# Nanobody design against a Chloroflexota HAD family hydrolase

A loop methionine, with tyrosines and acidic side chains nearby, was the landmark of this site on a HAD family hydrolase from a Chloroflexota bacterium. The binder was a nanobody (VHH). All structures and binding outcomes here were computed predictions, and none was measured.

Target sequence (possibly one domain of the protein): MNVFFDVDYTILAMDGSLRPRTHEVFQEIKDRGHDLYIWSGVGLRHAEVRQHKLEPYVSDIFVKPLGKFETALTTLRIPVTPDFVIDDYPEIVYAFGGFAVKAYYLPNLLDRELDKVLQAILDFAAEGHSSDPGYCAKHNPS

Starting nanobody: DVQLVESGGGLVQPGGSLRLSCAASESIYSREPIAWYRQGPGEQRELVAVIPGPDEQLYADSVKGRFTISRDNAKNMVYLLMSNLRPEDTAVYYCNRDRMQPWGQGTQVTVSS

Modelled complex:
Amino acid sequence: MNVFFDVDYTILAMDGSLRPRTHEVFQEIKDRGHDLYIWSGVGLRHAEVRQHKLEPYVSDIFVKPLGKFETALTTLRIPVTPDFVIDDYPEIVYAFGGFAVKAYYLPNLLDRELDKVLQAILDFAAEGHSSDPGYCAKHNPS
Amino acid sequence: DVQLVESGGGLVQPGGSLRLSCAASESIYSREPIAWYRQGPGEQRELVAVIPGPDEQLYADSVKGRFTISRDNAKNMVYLLMSNLRPEDTAVYYCNRDRMQPWGQGTQVTVSS
Repeated sequence: MNVFFDVDYTILAMDGSLRPRTHEVFQEIKDRGHDLYIWSGVGLRHAEVRQHKLEPYVSDIFVKPLGKFETALTTLRIPVTPDFVIDDYPEIVYAFGGFAVKAYYLPNLLDRELDKVLQAILDFAAEGHSSDPGYCAKHNPS
Repeated sequence: DVQLVESGGGLVQPGGSLRLSCAASESIYSREPIAWYRQGPGEQRELVAVIPGPDEQLYADSVKGRFTISRDNAKNMVYLLMSNLRPEDTAVYYCNRDRMQPWGQGTQVTVSS
């Protein structure tokens, strides 16, 4: 599957610190044979990926669409179709399917939201859905 | 384009209170996260409190129960009410919308007998 992660408030707190379990969850997603992508509405986030040593997990980095999701991939020249999107902004998750995370503003070493994301990815890959309240089926069927 | 200016710092006794102000040069959207940070002598800047939107306030464990963040959108102001101050709260305090924005001058808080 093509798994897309947002950056701010999804894997980075307001001060730029990394959300707990990011390395472990990214490694597991990769070990399960999925491709992992990073995108952000504020631009290409190569510096943040490098700062947190996430390069081994990341297949590519894109600018995230902020609307017009039906044509957004073509407009932004994104050659990869998202299969599962992780974001604190629910509208993009509804558009593509995935997991709407609780926003990570303040560093919290006890935060385990990404473990729930991992389980939802595994359930979706095996069964086509997840029972987690954060999971959202794609709202844009033809 | 929006500038944030800190004020209200000073010298205070342990157990005392201060209210810091963060003035915006323009209207701030009420759902934009605003935060207070602090930097003590020889220390890294640390996040103290966040107001992500109109109905939510978040605090670092070191200040929870003693500090209160609030927002007045009509005045373009964010406040940090600090109560029961301790010597370890001594720092320059900054407000910011995003860690990528330029930092202001900050306001010095000194808690000393």

Residues are numbered sequentially along each chain, without an antibody numbering scheme. The methionine was target M14, and the whole site lay in loops except for helical E48. In the starting model, binder P33, A35 and V50 lay against M14, while binder P33, V50, P52 and L58 met target Y105. Binder L47 and L58 covered target L106, binder Y37 rested on target D15, and R99 of CDR3 reached toward target D8 and E48. Each trial mutated the current lead, the best design up to that point, and was compared with it.

Trial 1. Y59F removed the hydroxyl from a CDR2 tyrosine that only grazed target L106. The ranking was essentially unchanged, and the starting design remained the current lead. F59 made the same marginal contact, which suggested that the hydroxyl contributed little.

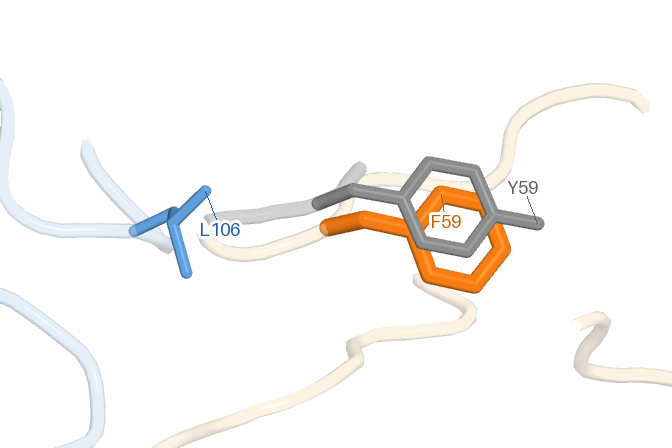
Y59F beside target L106, with the old side chain in gray, the new one in orange and target residues in blue. Throughout, dashed lines are the polar contacts of just the one model drawn; the text counts only contacts that most of the models share.

Trial 2. N96V and R99L made CDR3 more hydrophobic. N96 had brushed target M14, while R99 had formed salt bridges with target D8 and E48 and lain against D15 and G16, close to the like charge of R45. The pair ranked lower and was dropped. No reliable binding pose emerged. Leucine could not replace arginine's polar bonds, a plausible cost, but the effects of the two mutations could not be separated.

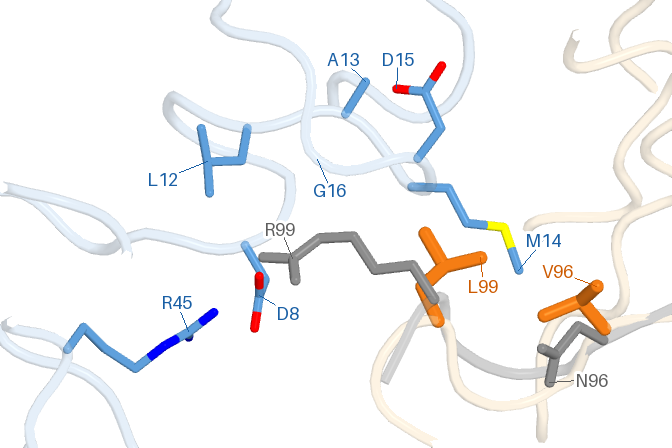
N96V and R99L laid onto the earlier pose, near target D8, M14, D15, G16 and R45.

Trial 3. L58I swapped in an isomer for the CDR2 leucine that rested on target Y105 and L106. The calculation disfavored it, and L58 stayed. The variant could not be placed on the target with confidence. Isoleucine is about as hydrophobic as leucine but branches closer to the backbone, so shape probably mattered here.

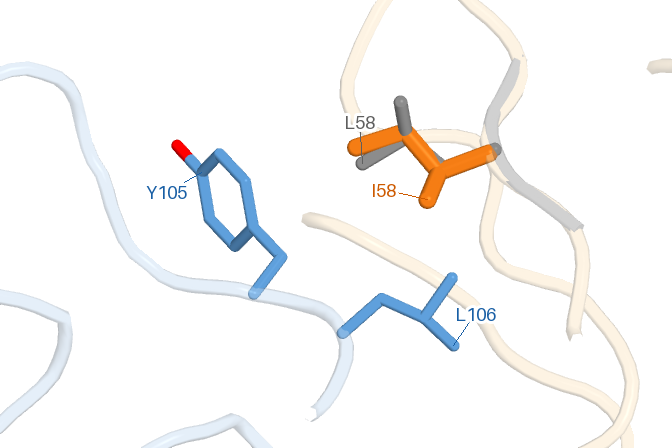
L58I overlaid on the earlier pose, with target Y105 and L106.

Trial 4. R97L replaced a CDR3 arginine that made only glancing contact with target M14. Predicted affinity was lower, so the mutation was discarded. The model gave no dependable pose. So faint a contact did not explain the loss, although the arginine may have helped to shape CDR3.

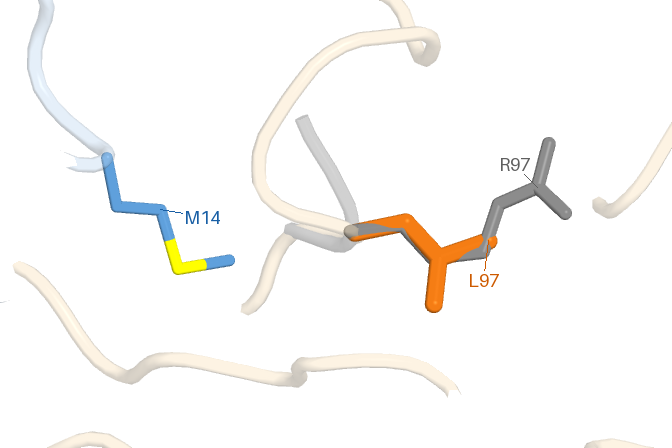
R97L set onto the earlier pose, next to target M14.

Trial 5. P52G removed the CDR2 proline ring that sat against target Y105. This variant ranked worse and was not kept. Its placement on the target was uncertain. Glycine offers no side chain to an aromatic ring and loosens the backbone, and either effect could have been responsible.

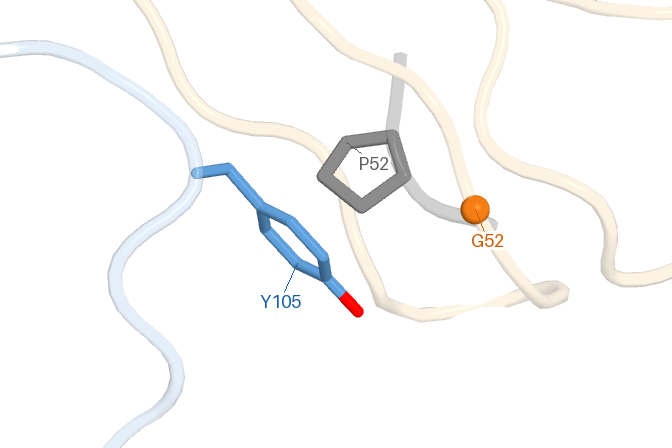
P52G and target Y105.

Trial 6. P52K put a long, charged side chain in place of the same proline, again facing target Y105. It ranked lower than the current lead, which kept P52. No convincing pose was found. Taken with the glycine result, this suggested that the position suited a compact, nonpolar side chain.

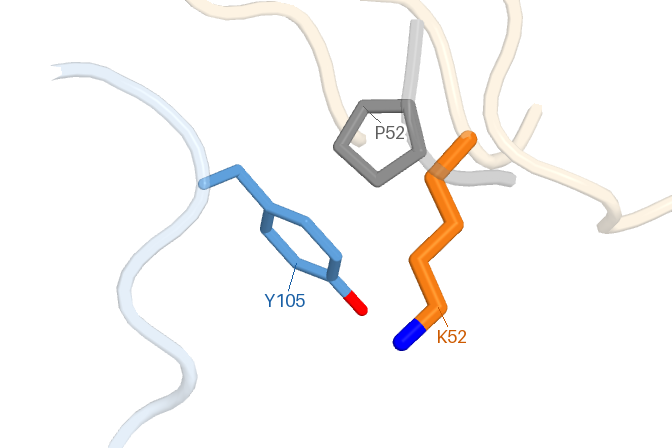
P52K superimposed on the earlier pose, beside target Y105.

Trial 7. D98N neutralized a CDR3 aspartate that had only skimmed target M14. The calculation favored the mutation, and the variant became the current lead. N98 formed hydrogen bonds with target D8 and Y9. The amide likely helped by removing a negative charge near D8 and supplying a hydrogen-bond donor of nearly the same size. In this design, binder R99 no longer held any steady contact with the target.

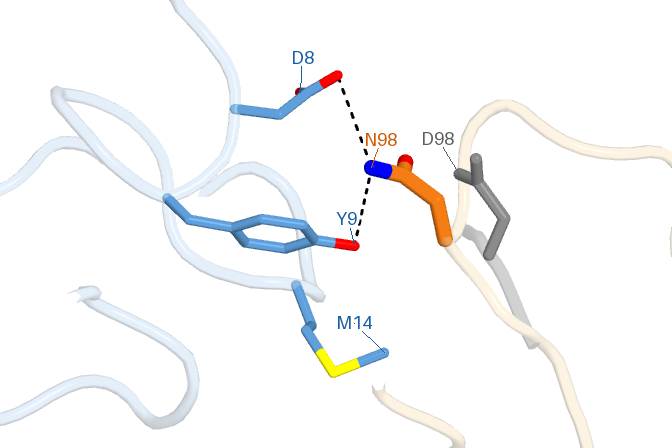
D98N with target D8, Y9 and M14.

Trial 8. L58N placed a polar amide where leucine had covered target Y105 and L106. Predicted affinity was much lower, and the mutation was rejected. There was no trustworthy pose to inspect. Asparagine branches at the same carbon as leucine, so the result implied that this patch needed nonpolar surface as well as a suitable shape.

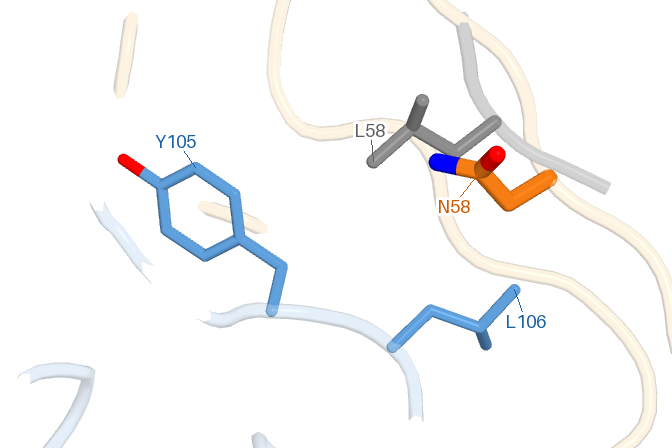
L58N facing target Y105 and L106.

Trial 9. V50F enlarged a CDR2 valine lying against target M14 and Y105, and R99K shortened the CDR3 arginine that now lacked a stable partner. Together they ranked far worse, and neither was carried forward. The complex could not be modelled with confidence. Crowding by phenylalanine in the middle of the interface seemed a likely cause, though neither mutation was tested alone.

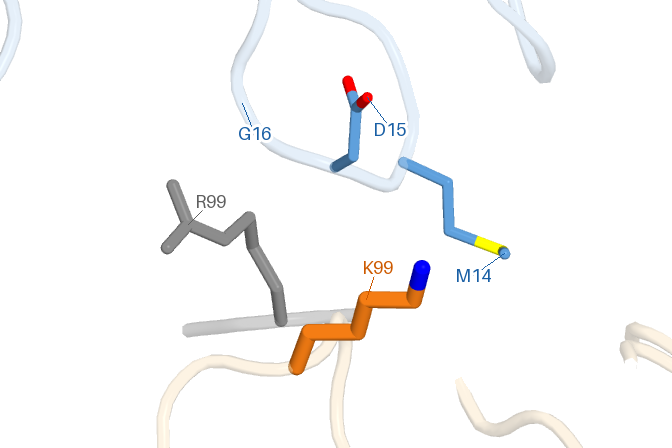
R99K, one of the two mutations, near target M14, D15 and G16.

Trial 10. M100N changed a CDR3 methionine that had no consistent contact with the target. The variant ranked about level with the current lead, so M100 was retained. N100 came just within reach of target D8, R45 and E48, apparently too loosely to make a difference.

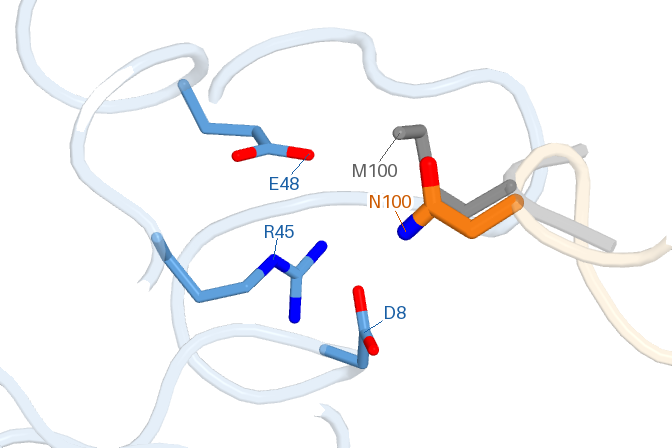
M100N with target D8, R45 and E48.

Trial 11. P33D introduced an acid at the CDR1 proline that nestled among target Y9, M14 and Y105. It was strongly disfavored by the calculation and was set aside. No credible pose remained. Burying a carboxylate among aromatic rings and a methionine would cost it its water, and the loss of proline's rigidity may have added to the penalty.

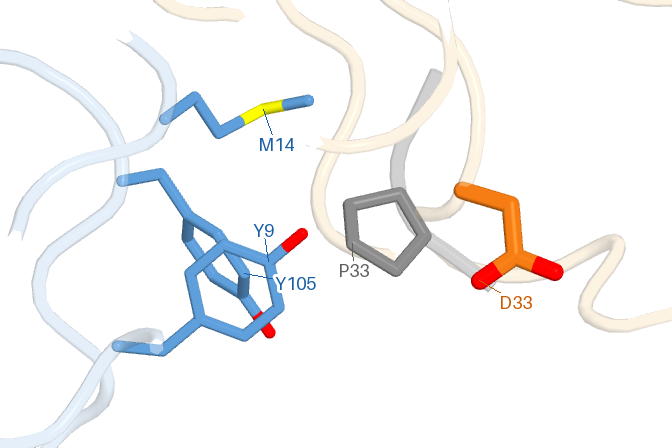
P33D mapped onto the earlier pose, among target Y9, M14 and Y105.

Trial 12. N96D turned an amide at the base of CDR3, in light contact with target M14, into an acid. The design ranked far lower, and N96 stayed. Its pose was unresolved, and the original contact was too slight to account for the drop. Both variants that replaced N96 had lost ground, so the amide may have supported the nanobody's own loop structure.

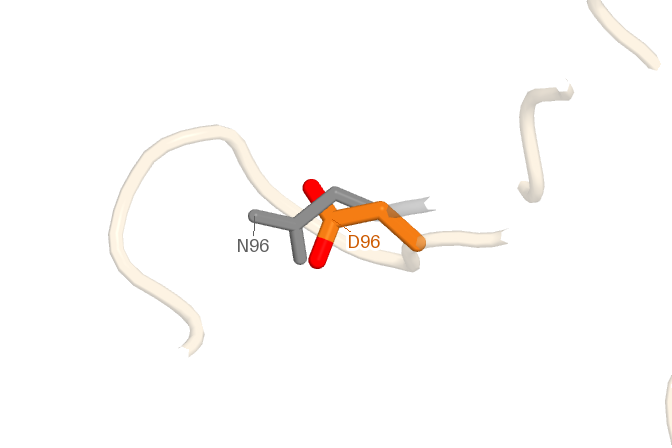
N96D, with no target residue close enough to be drawn.

Trial 13. L58Y put an aromatic ring in place of the leucine on target Y105 and L106. Predicted affinity was lower, and the current lead was unchanged. Y58 still lay against both residues, so the contacts alone did not explain the result. With isoleucine and asparagine also disfavored, leucine appeared to offer the best match of size, shape and hydrophobicity among those tried.

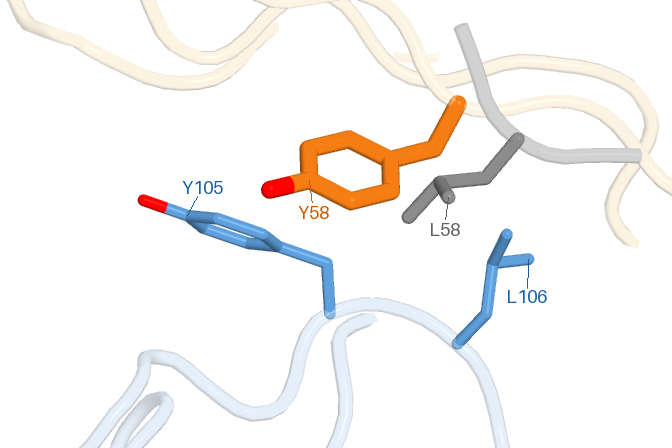
L58Y against target Y105 and L106.

Trial 14. R99Y replaced the CDR3 arginine, which had been without a steady target contact since D98N. The variant ranked higher and took over as the current lead. Y99 lay against target D15 and G16, hydrogen-bonded to R45 and E48, and made a backbone-to-backbone hydrogen bond with M14. Binder M100 also settled against target R45. Tyrosine probably suited this spot because its ring could cover the loop while its neutral hydroxyl served both an acid and a base. Arginine and lysine would bring a like charge toward R45, and leucine has no polar tip.

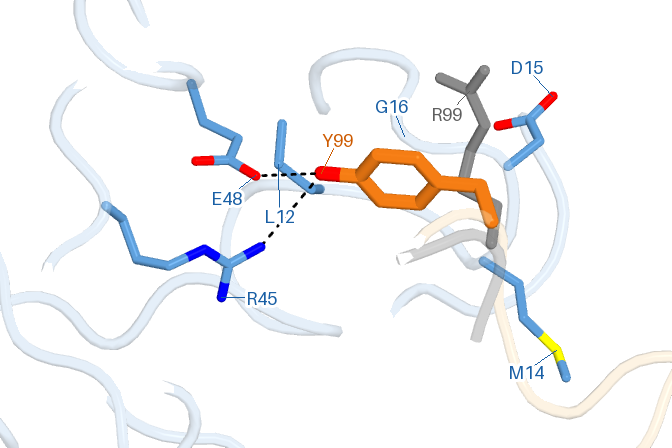
R99Y with target M14, D15, G16, R45 and E48.

Trial 15. M100N was tried on the design carrying Y99, in which the methionine rested on target V42 and R45. This time it ranked better and was carried forward. N100 itself only brushed target D8, V42 and R45, but binder N98 gained a hydrogen bond to target D8 and packing against Y9, and binder Y99 gained packing against M14. The smaller residue may have let its neighbors seat more closely. The contrast with trial 10 suggested that a mutation's effect could depend on the residue next door.

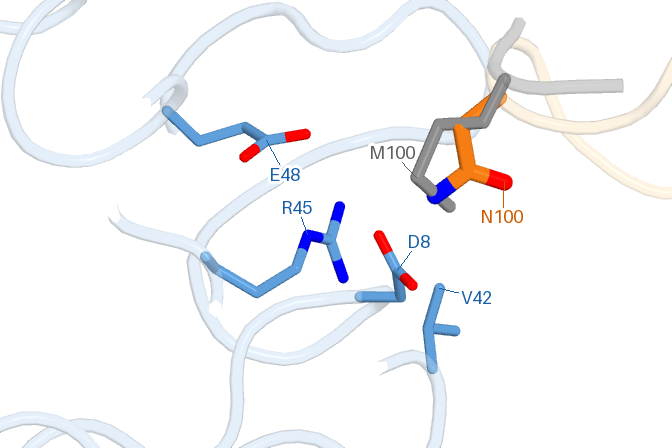
M100N near target D8, V42, R45 and E48.

Trial 16. E32Y changed a CDR1 glutamate with no lasting target contact, and P52A trimmed the CDR2 proline that sat against target Y105. Predicted affinity was higher, and both mutations were kept. Y32 likewise found no steady partner, A52 preserved the contact with Y105, and binder E56 now leaned on that ring too. Unlike glycine or lysine, alanine kept a compact, nonpolar side chain at position 52. Losing the charge at position 32 could also have helped, so neither mutation could be credited alone.

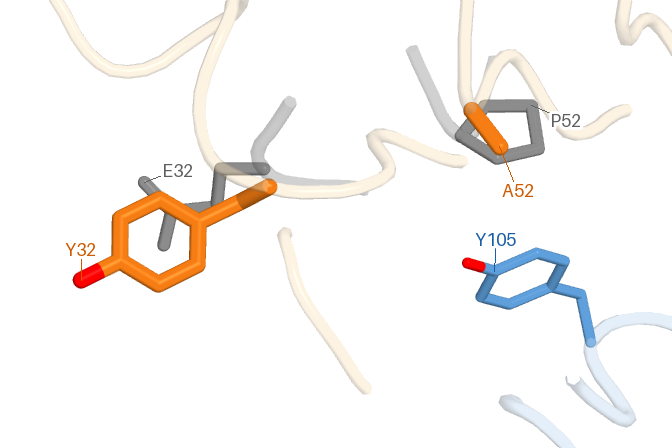
E32Y and P52A, with target Y105.

The best design overall came from trial 16 and carried E32Y, P52A, D98N, R99Y and M100N. It ranked far higher than the starting nanobody, and its interface was predicted with confidence.

Final nanobody: DVQLVESGGGLVQPGGSLRLSCAASESIYSRYPIAWYRQGPGEQRELVAVIAGPDEQLYADSVKGRFTISRDNAKNMVYLLMSNLRPEDTAVYYCNRNYNQPWGQGTQVTVSS

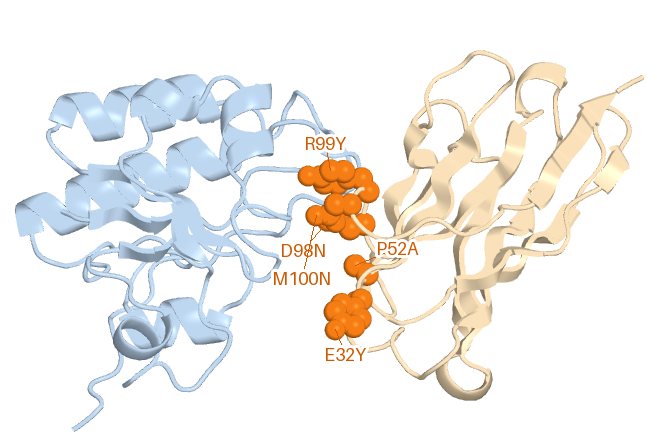
The whole final complex, with the target in pale blue, the binder in pale orange and the side chains that differ from the start as orange spheres.

The predictions favored a close-fitting, nonpolar surface over target M14, Y105 and L106. Binder P33, A35, L47, V50, A52 and L58 supplied it, with E56 also against Y105 and framework Y37 hydrogen-bonded to the M14 backbone. Proline at 33, leucine at 58 and a small nonpolar residue at 52 were preferred, and valine at 50 was the safer choice.

At the charged part of the site, the predictions favored neutral hydrogen-bonding side chains in CDR3: asparagine at 98 for target D8 and Y9, and tyrosine at 99 for the M14–G16 loop, R45 and E48. With that tyrosine present, asparagine was preferred to methionine at 100. Binder N96 and R97 were best left alone, and R97 ended with a backbone hydrogen bond to target Y9. The changes to avoid, by these calculations, were acids at 33, 96 or 98, glycine or lysine at 52, and polar, bulkier or differently branched residues at 58.